Mutating a minibinder against peptide deformylase

The target was peptide deformylase: MTIKPLIILPDPVLRQVSTPVETIDADIRRLADDMLETMYDAPGIGLAAIQIGVPKRLLVLDVTKEGEEKQPLVFINPKVVRSSEERSVYEEGCLSIPDYYAEVERPAAITVEYVDREGKEQAVEAEGLLATCLQHEIDHLNGVLFIDYISKLKRDMVIRRFTKAAKTRGAKAI

The starting minibinder was: KLSHGKIARKLKKYARKYPNDVEKLKDKVVSLFRKQGFDVTKKDEKQVKKIAKRFRRERLSFRKFVHHIFRYFYGYM

Folding the sequences together gives this model.
Amino acid sequence: MTIKPLIILPDPVLRQVSTPVETIDADIRRLADDMLETMYDAPGIGLAAIQIGVPKRLLVLDVTKEGEEKQPLVFINPKVVRSSEERSVYEEGCLSIPDYYAEVERPAAITVEYVDREGKEQAVEAEGLLATCLQHEIDHLNGVLFIDYISKLKRDMVIRRFTKAAKTRGAKAI
Amino acid sequence: KLSHGKIARKLKKYARKYPNDVEKLKDKVVSLFRKQGFDVTKKDEKQVKKIAKRFRRERLSFRKFVHHIFRYFYGYM
Repeated sequence: MTIKPLIILPDPVLRQVSTPVETIDADIRRLADDMLETMYDAPGIGLAAIQIGVPKRLLVLDVTKEGEEKQPLVFINPKVVRSSEERSVYEEGCLSIPDYYAEVERPAAITVEYVDREGKEQAVEAEGLLATCLQHEIDHLNGVLFIDYISKLKRDMVIRRFTKAAKTRGAKAI
Repeated sequence: KLSHGKIARKLKKYARKYPNDVEKLKDKVVSLFRKQGFDVTKKDEKQVKKIAKRFRRERLSFRKFVHHIFRYFYGYM
């Protein structure tokens, strides 16, 4: 298992739409394991493959609290098939947009159909943090970032901040 | 319940007021999150105290302090 470099805003890779996983093989299972290690090391509670530069419809998450027994989950080709009318607000953060949090409103409950790492078709009824985390990670697979839900003014300020930071990082590295 | 923006503002105020008083800063953070409905355990208190110690030791910015608290209670997705 290997820790992978995270893709950071404003890298345009984050806007790519990921393609389906056609075959669940040892390479895909190894990718999922690398993603879980990367997520835990960051640390984070969710990660989409595009955030490490792999444009495949694969995400991992663990919504347990620090200190609790870990419960890693792997979602391959996930699809939201139901969204509740009831909505909820969470303060969201992203491993690809470090040091920034914003309130995001989303459906409070969802049903997700997916394939697990063993190749079995599954469905989950998600509420609370799991629902928010799943929707956040599935958005990554569609090139959507949580800052797309805040005001345009705030989003543009965040992008400008990270664009400036990226230029400083590039200049320092050279 | 307070908005997350208001929580961030309160955390910055506590960090500004108690930058060197680790125990007081920890107590303020714990009280704030309990008021938001979190079940803050002794394990959670120890982690908050570690973040407060790090804030003092490393002279983290107020923004970085809030980030570490938010990462602990809300996570990064």

All structures and mutation effects described here were predicted by computer, not measured.

The first candidate was H4L+K12Y+Q47V. In the binder's first helix, H4 packed against target Y90, E91 and E103, hydrogen-bonding to both glutamates, while K12 had no steady partner. Q47, in helix 3, grazed target E66. Predicted affinity rose, and this became the reference, the design to build on and compare against. In a shifted pose, L4 lay against target E91 and Y101, Y12 hydrogen-bonded to target D99, and V47 packed against target E66. No single mutation could be credited.

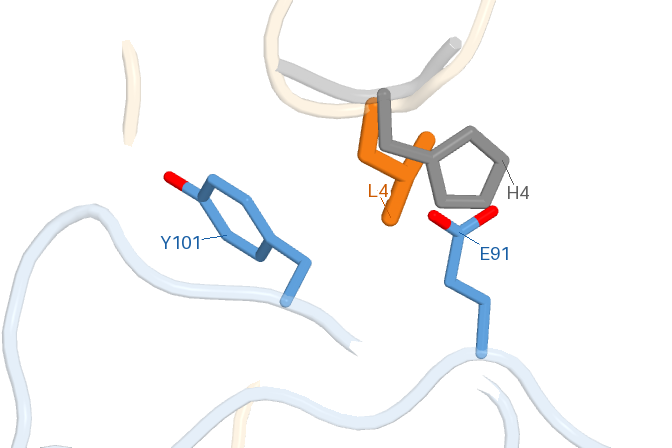
H4L near target E91 and Y101, with the old binder overlaid on the new pose, the old side chain gray, the new one orange and target residues blue. Each close-up shows one of several predicted models, with close polar atoms joined by dashes; the text goes by what most predictions agree on, which may be fewer bonds.

Next came Y74I, in helix 4, where the tyrosine only brushed target L129. Predicted affinity rose sharply, making this the new reference. The backbone of I74 hydrogen-bonded to target Y90, and binder Y12 settled against target D99. Removing a bulky ring may have let the helix sit better.

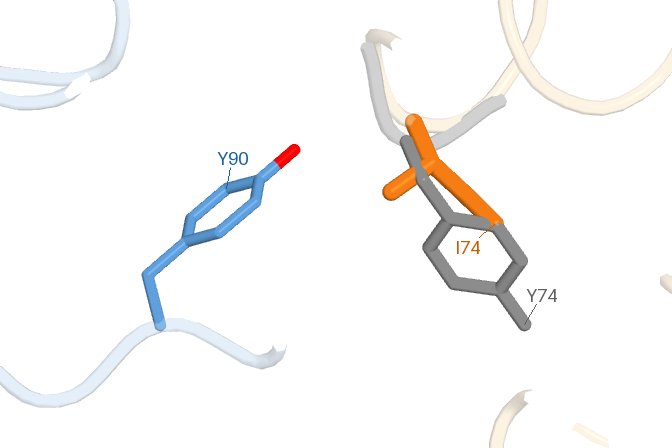
Y74I beside target Y90.

In G5F+Y12N+R71I, the glycine had lightly touched target E91 and Y101, and the tyrosine had bonded to D99. The arginine, in helix 4, had lain along target P43 to I45, hydrogen-bonding to the backbone of G44, D62 and T64. This candidate was far inferior by the score. It could not be placed reliably on the target, leaving the cause unclear.

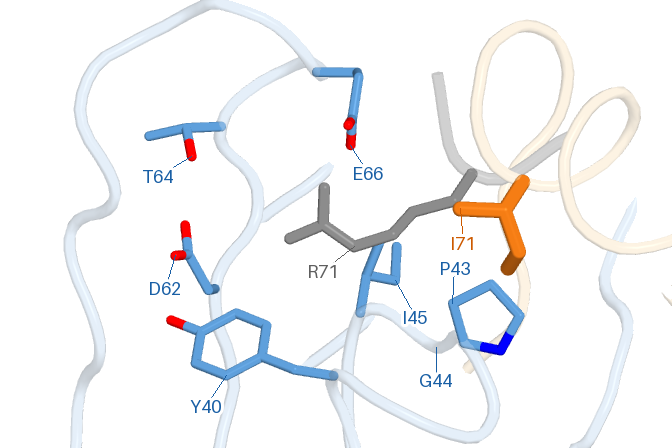
R71I amid target P43, G44, I45, D62 and T64.

S3A+R63D+R71A changed that same arginine, a loop serine grazing target E91, and binder R63, which touched target P98 and formed a salt bridge with D99. Predicted affinity fell steeply. A71 reached only target P43, and D63 put a negative charge beside target D99. Both lost hydrogen bonds and repulsion plausibly contributed.

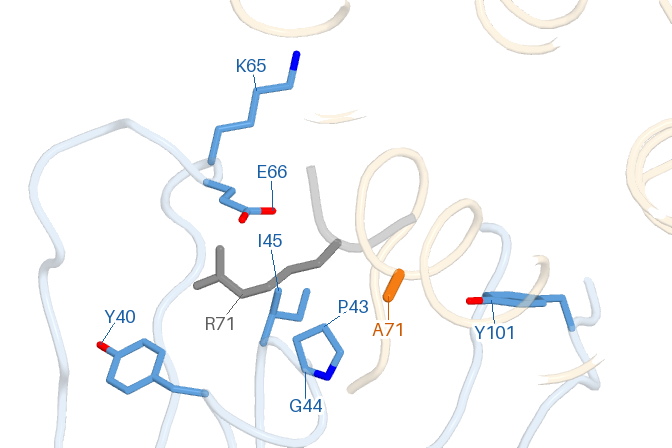
R71A with target Y40, P43, G44, I45 and E66.

G75V altered the binder's terminal loop, where glycine skimmed target I45 and Y90. It was predicted to be strongly deleterious, and no dependable binding arrangement emerged. The loop probably needed glycine's small size or its unusual backbone freedom.

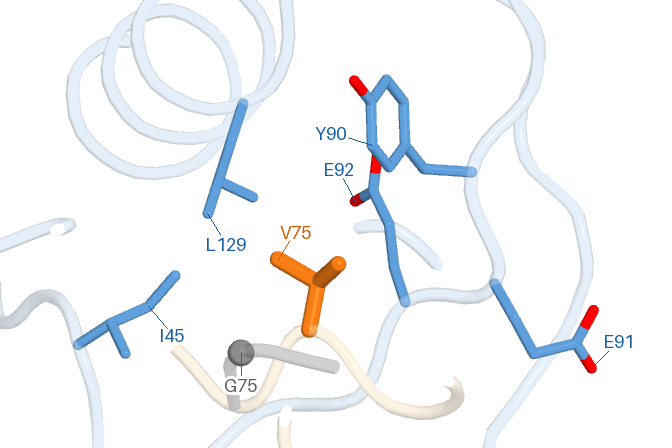
G75V among target I45, Y90, E91, E92 and L129.

L4F replaced the leucine that rested on target E91 and Y101 and bonded to E91 through its own backbone. Predicted affinity dropped greatly. Phenylalanine kept all these contacts, so they did not explain the loss.

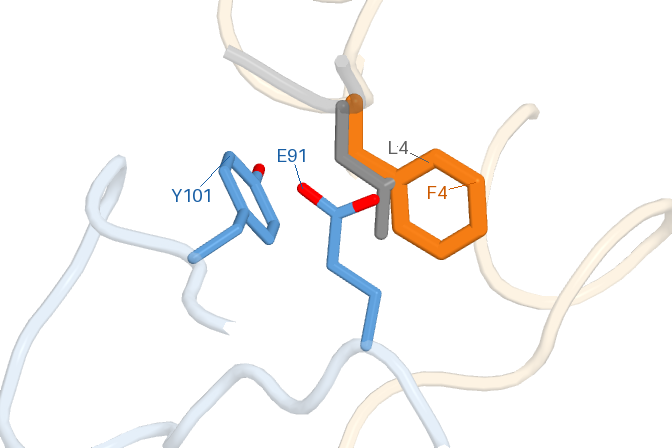
L4F next to target E91 and Y101.

R71V changed only the arginine that hydrogen-bonded to the target backbone at G44, D62 and T64. The mutation was predicted to be very harmful. Valine retained just the packing against target P43, and helix 1 lost contacts too. This site apparently rewarded arginine's reach and hydrogen-bond donors, which valine, alanine and isoleucine all lack.

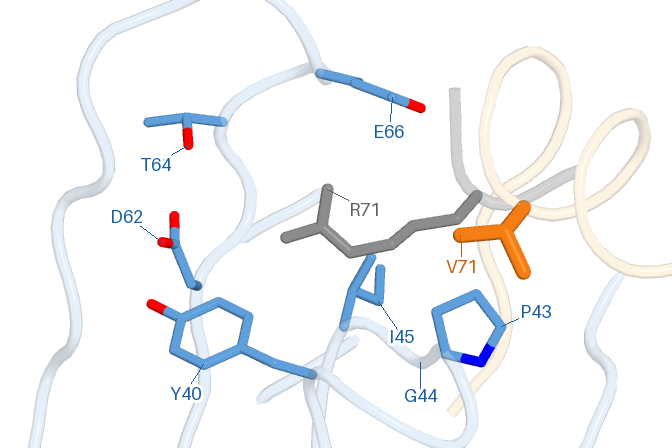
R71V amid target P43, G44, I45, D62 and T64.

G5W+K64F+Y76M replaced the glycine near target E91 and Y101, a helix 4 lysine salt-bridged to target D41, and a loop tyrosine nestled against target G93, C94, L95 and Y101. By the score, the result was much inferior, and its placement was uncertain. Crowding at position 5, the missing charge or the missing ring could each have been responsible.

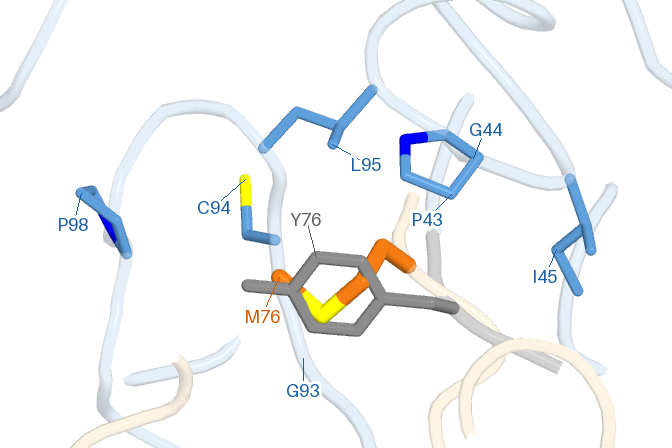
Y76M with target I45, G93, C94 and L95.

F70S removed a helix 4 ring that leaned on target Y101. Predicted affinity fell a long way, and the binder had no well-defined position. Serine was presumably too small and polar to replace that hydrophobic contact.

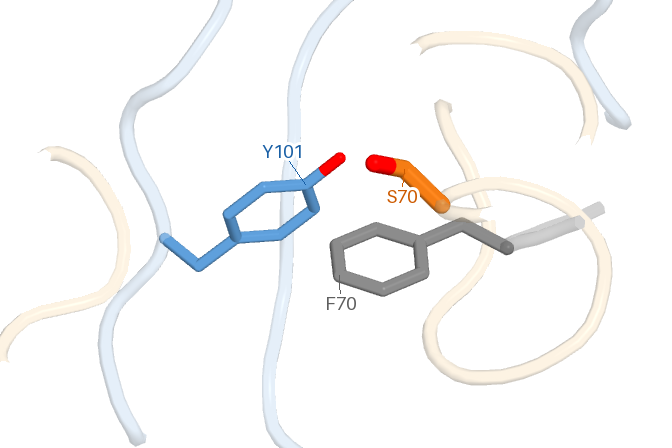
F70S beside target Y101.

Y12K+K35S+H68L involved the tyrosine bonded to target D99, a helix 2 lysine with no stable contact, and a helix 4 histidine that touched target P43 and hydrogen-bonded to E66. The combination was predicted to be highly deleterious. With no trustworthy complex to inspect, lost hydrogen bonds at positions 12 and 68 remained only a possible cause.

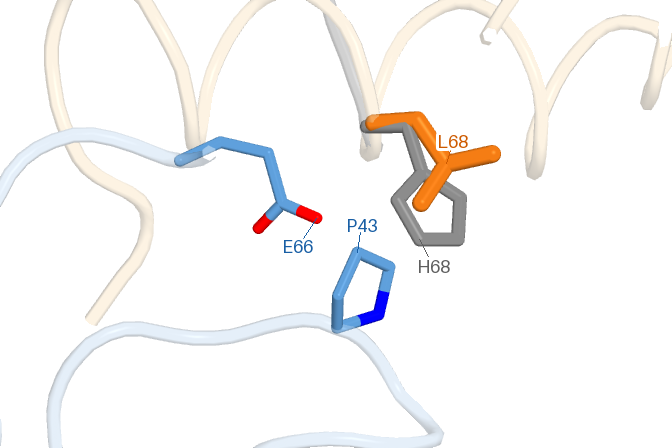
H68L near target P43 and E66.

Y72F took the hydroxyl off a helix 4 tyrosine lying against target K65 and E66. It was predicted to be neutral, and the reference stayed. Phenylalanine packed against the same residues, suggesting that the hydroxyl added little.

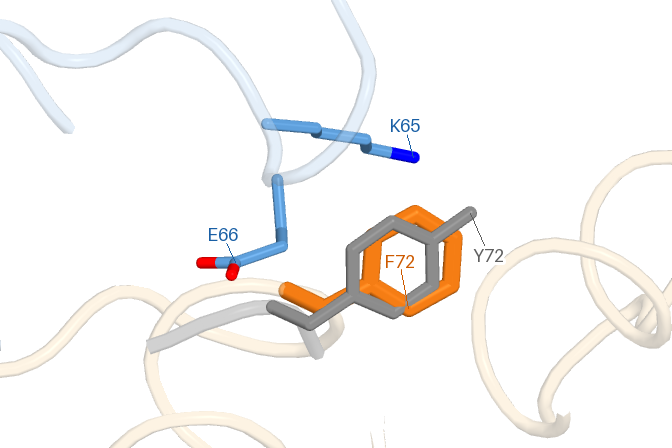
Y72F alongside target K65 and E66.

I74W exchanged the isoleucine whose backbone bonded to target Y90. Predicted affinity fell. Tryptophan kept that bond and added packing against Y90, so the contacts offered no clear reason. Taken with the original tyrosine, the result suggested that large rings fitted less well here.

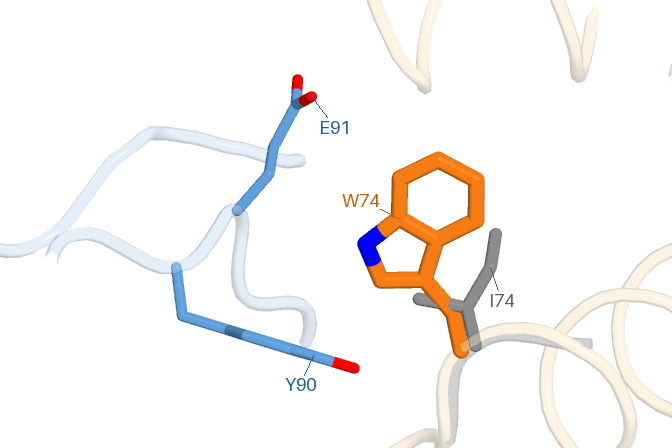
I74W with target Y90 and E91.

Y72R returned to the tyrosine resting on target K65 and E66. This mutation was predicted to be strongly beneficial and was carried into the reference. Arginine preserved the packing, hydrogen-bonded to the backbone of target E66 and formed a salt bridge with E68. Binder K43 also paired with target E68, and V47 met target E66 and G67, although R71 lost its packing against target P43 and G44. A long, positive side chain likely suited this acidic loop better than either uncharged ring.

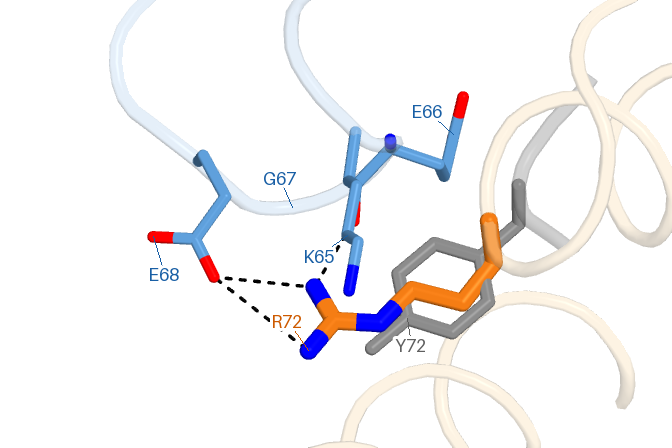
Y72R against target K65, E66, G67 and E68.

V47M+R72Y+I74F changed the valine on target E66 and G67, the arginine paired with E68, and the isoleucine, which now only grazed target L129. The candidate scored as far inferior. M47 touched only target E66, Y72 only target K65, and F74 made scant contact. Both salt bridges to target E68 vanished, so undoing Y72R probably contributed, though the other mutations may have too.

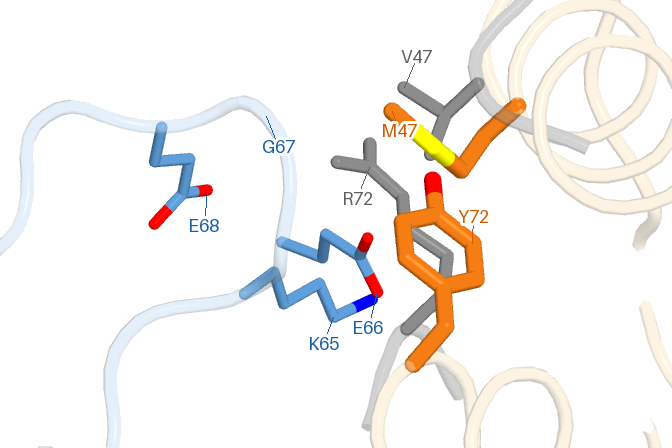
R72Y and V47M with target K65, E66, G67 and E68.

Y14F altered a helix 1 tyrosine with no lasting target contact. Predicted affinity hardly moved, and the reference was kept. Phenylalanine found no partner either, as expected for a position outside the interface.

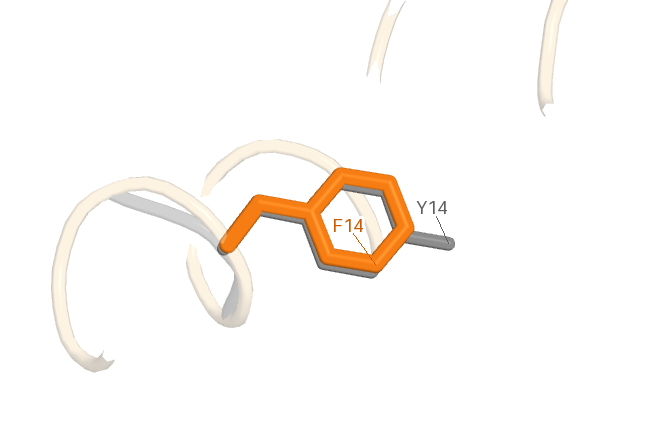
Y14F, with no target residue near enough to draw.

H68Y swapped the histidine that packed against target P43 and E66 and hydrogen-bonded to the latter. It was predicted to be harmless, but was not adopted. Tyrosine kept the packing without the bond, hinting that a ring was sufficient here.

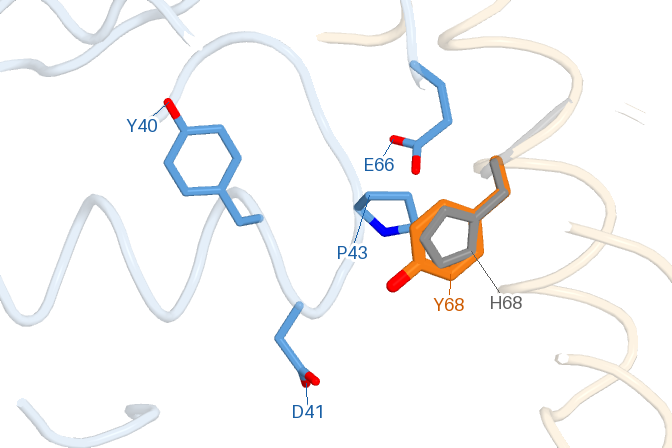
H68Y near target Y40, D41, P43 and E66.

Y76F trimmed the loop tyrosine that lay against target G93, C94, L95 and Y101 and bonded to the backbone of I45 and C94. The predicted effect was neutral, leaving the reference unchanged. Phenylalanine retained only the packing against target G93 and Y101, so the ring seemed to matter more than the hydrogen bonds.

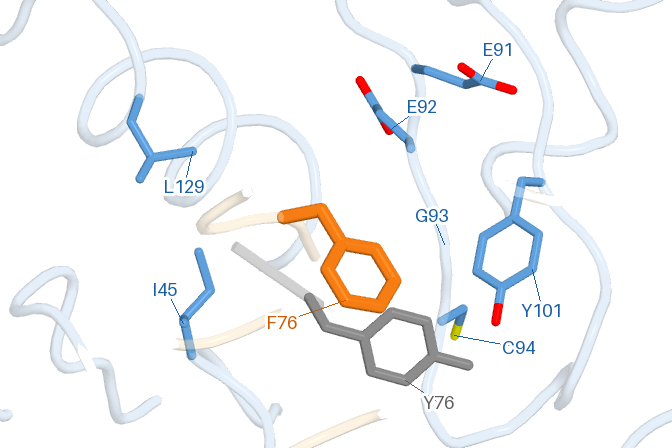
Y76F among target I45, G93, C94 and Y101.

The best design overall carried H4L+K12Y+Q47V+Y72R+Y74I. Its interface was modelled with confidence, and its predicted affinity was far above that of the starting binder.

Its sequence was: KLSLGKIARKLYKYARKYPNDVEKLKDKVVSLFRKQGFDVTKKDEKVVKKIAKRFRRERLSFRKFVHHIFRRFIGYM

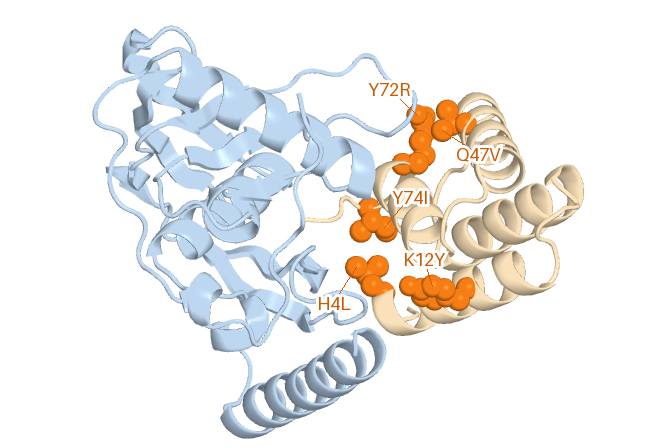
The whole final complex, with the target pale blue, the binder pale orange and side chains that differ from the start as orange spheres.

For this target, the predictions favored long, positive side chains facing the acidic stretch from D62 to E68: binder R71 paired with target D62 and E66, and binder R72 with target E68. They also favored phenylalanine at binder position 70 and leucine at 4, both against target Y101, along with isoleucine at 74 and glycine at 75. Positions 68 and 76 each accepted a different ring. Other contacts were never tested alone: binder Y12 and R63 with target D99, binder K64 with target D41, and binder M77 among target I45, E92, T132, C133 and H136. The choices to avoid, by these predictions, were a short hydrophobic residue at binder position 71, an uncharged ring at 72, a small polar residue at 70, phenylalanine at 4, large rings at 74 and a branched side chain at 75.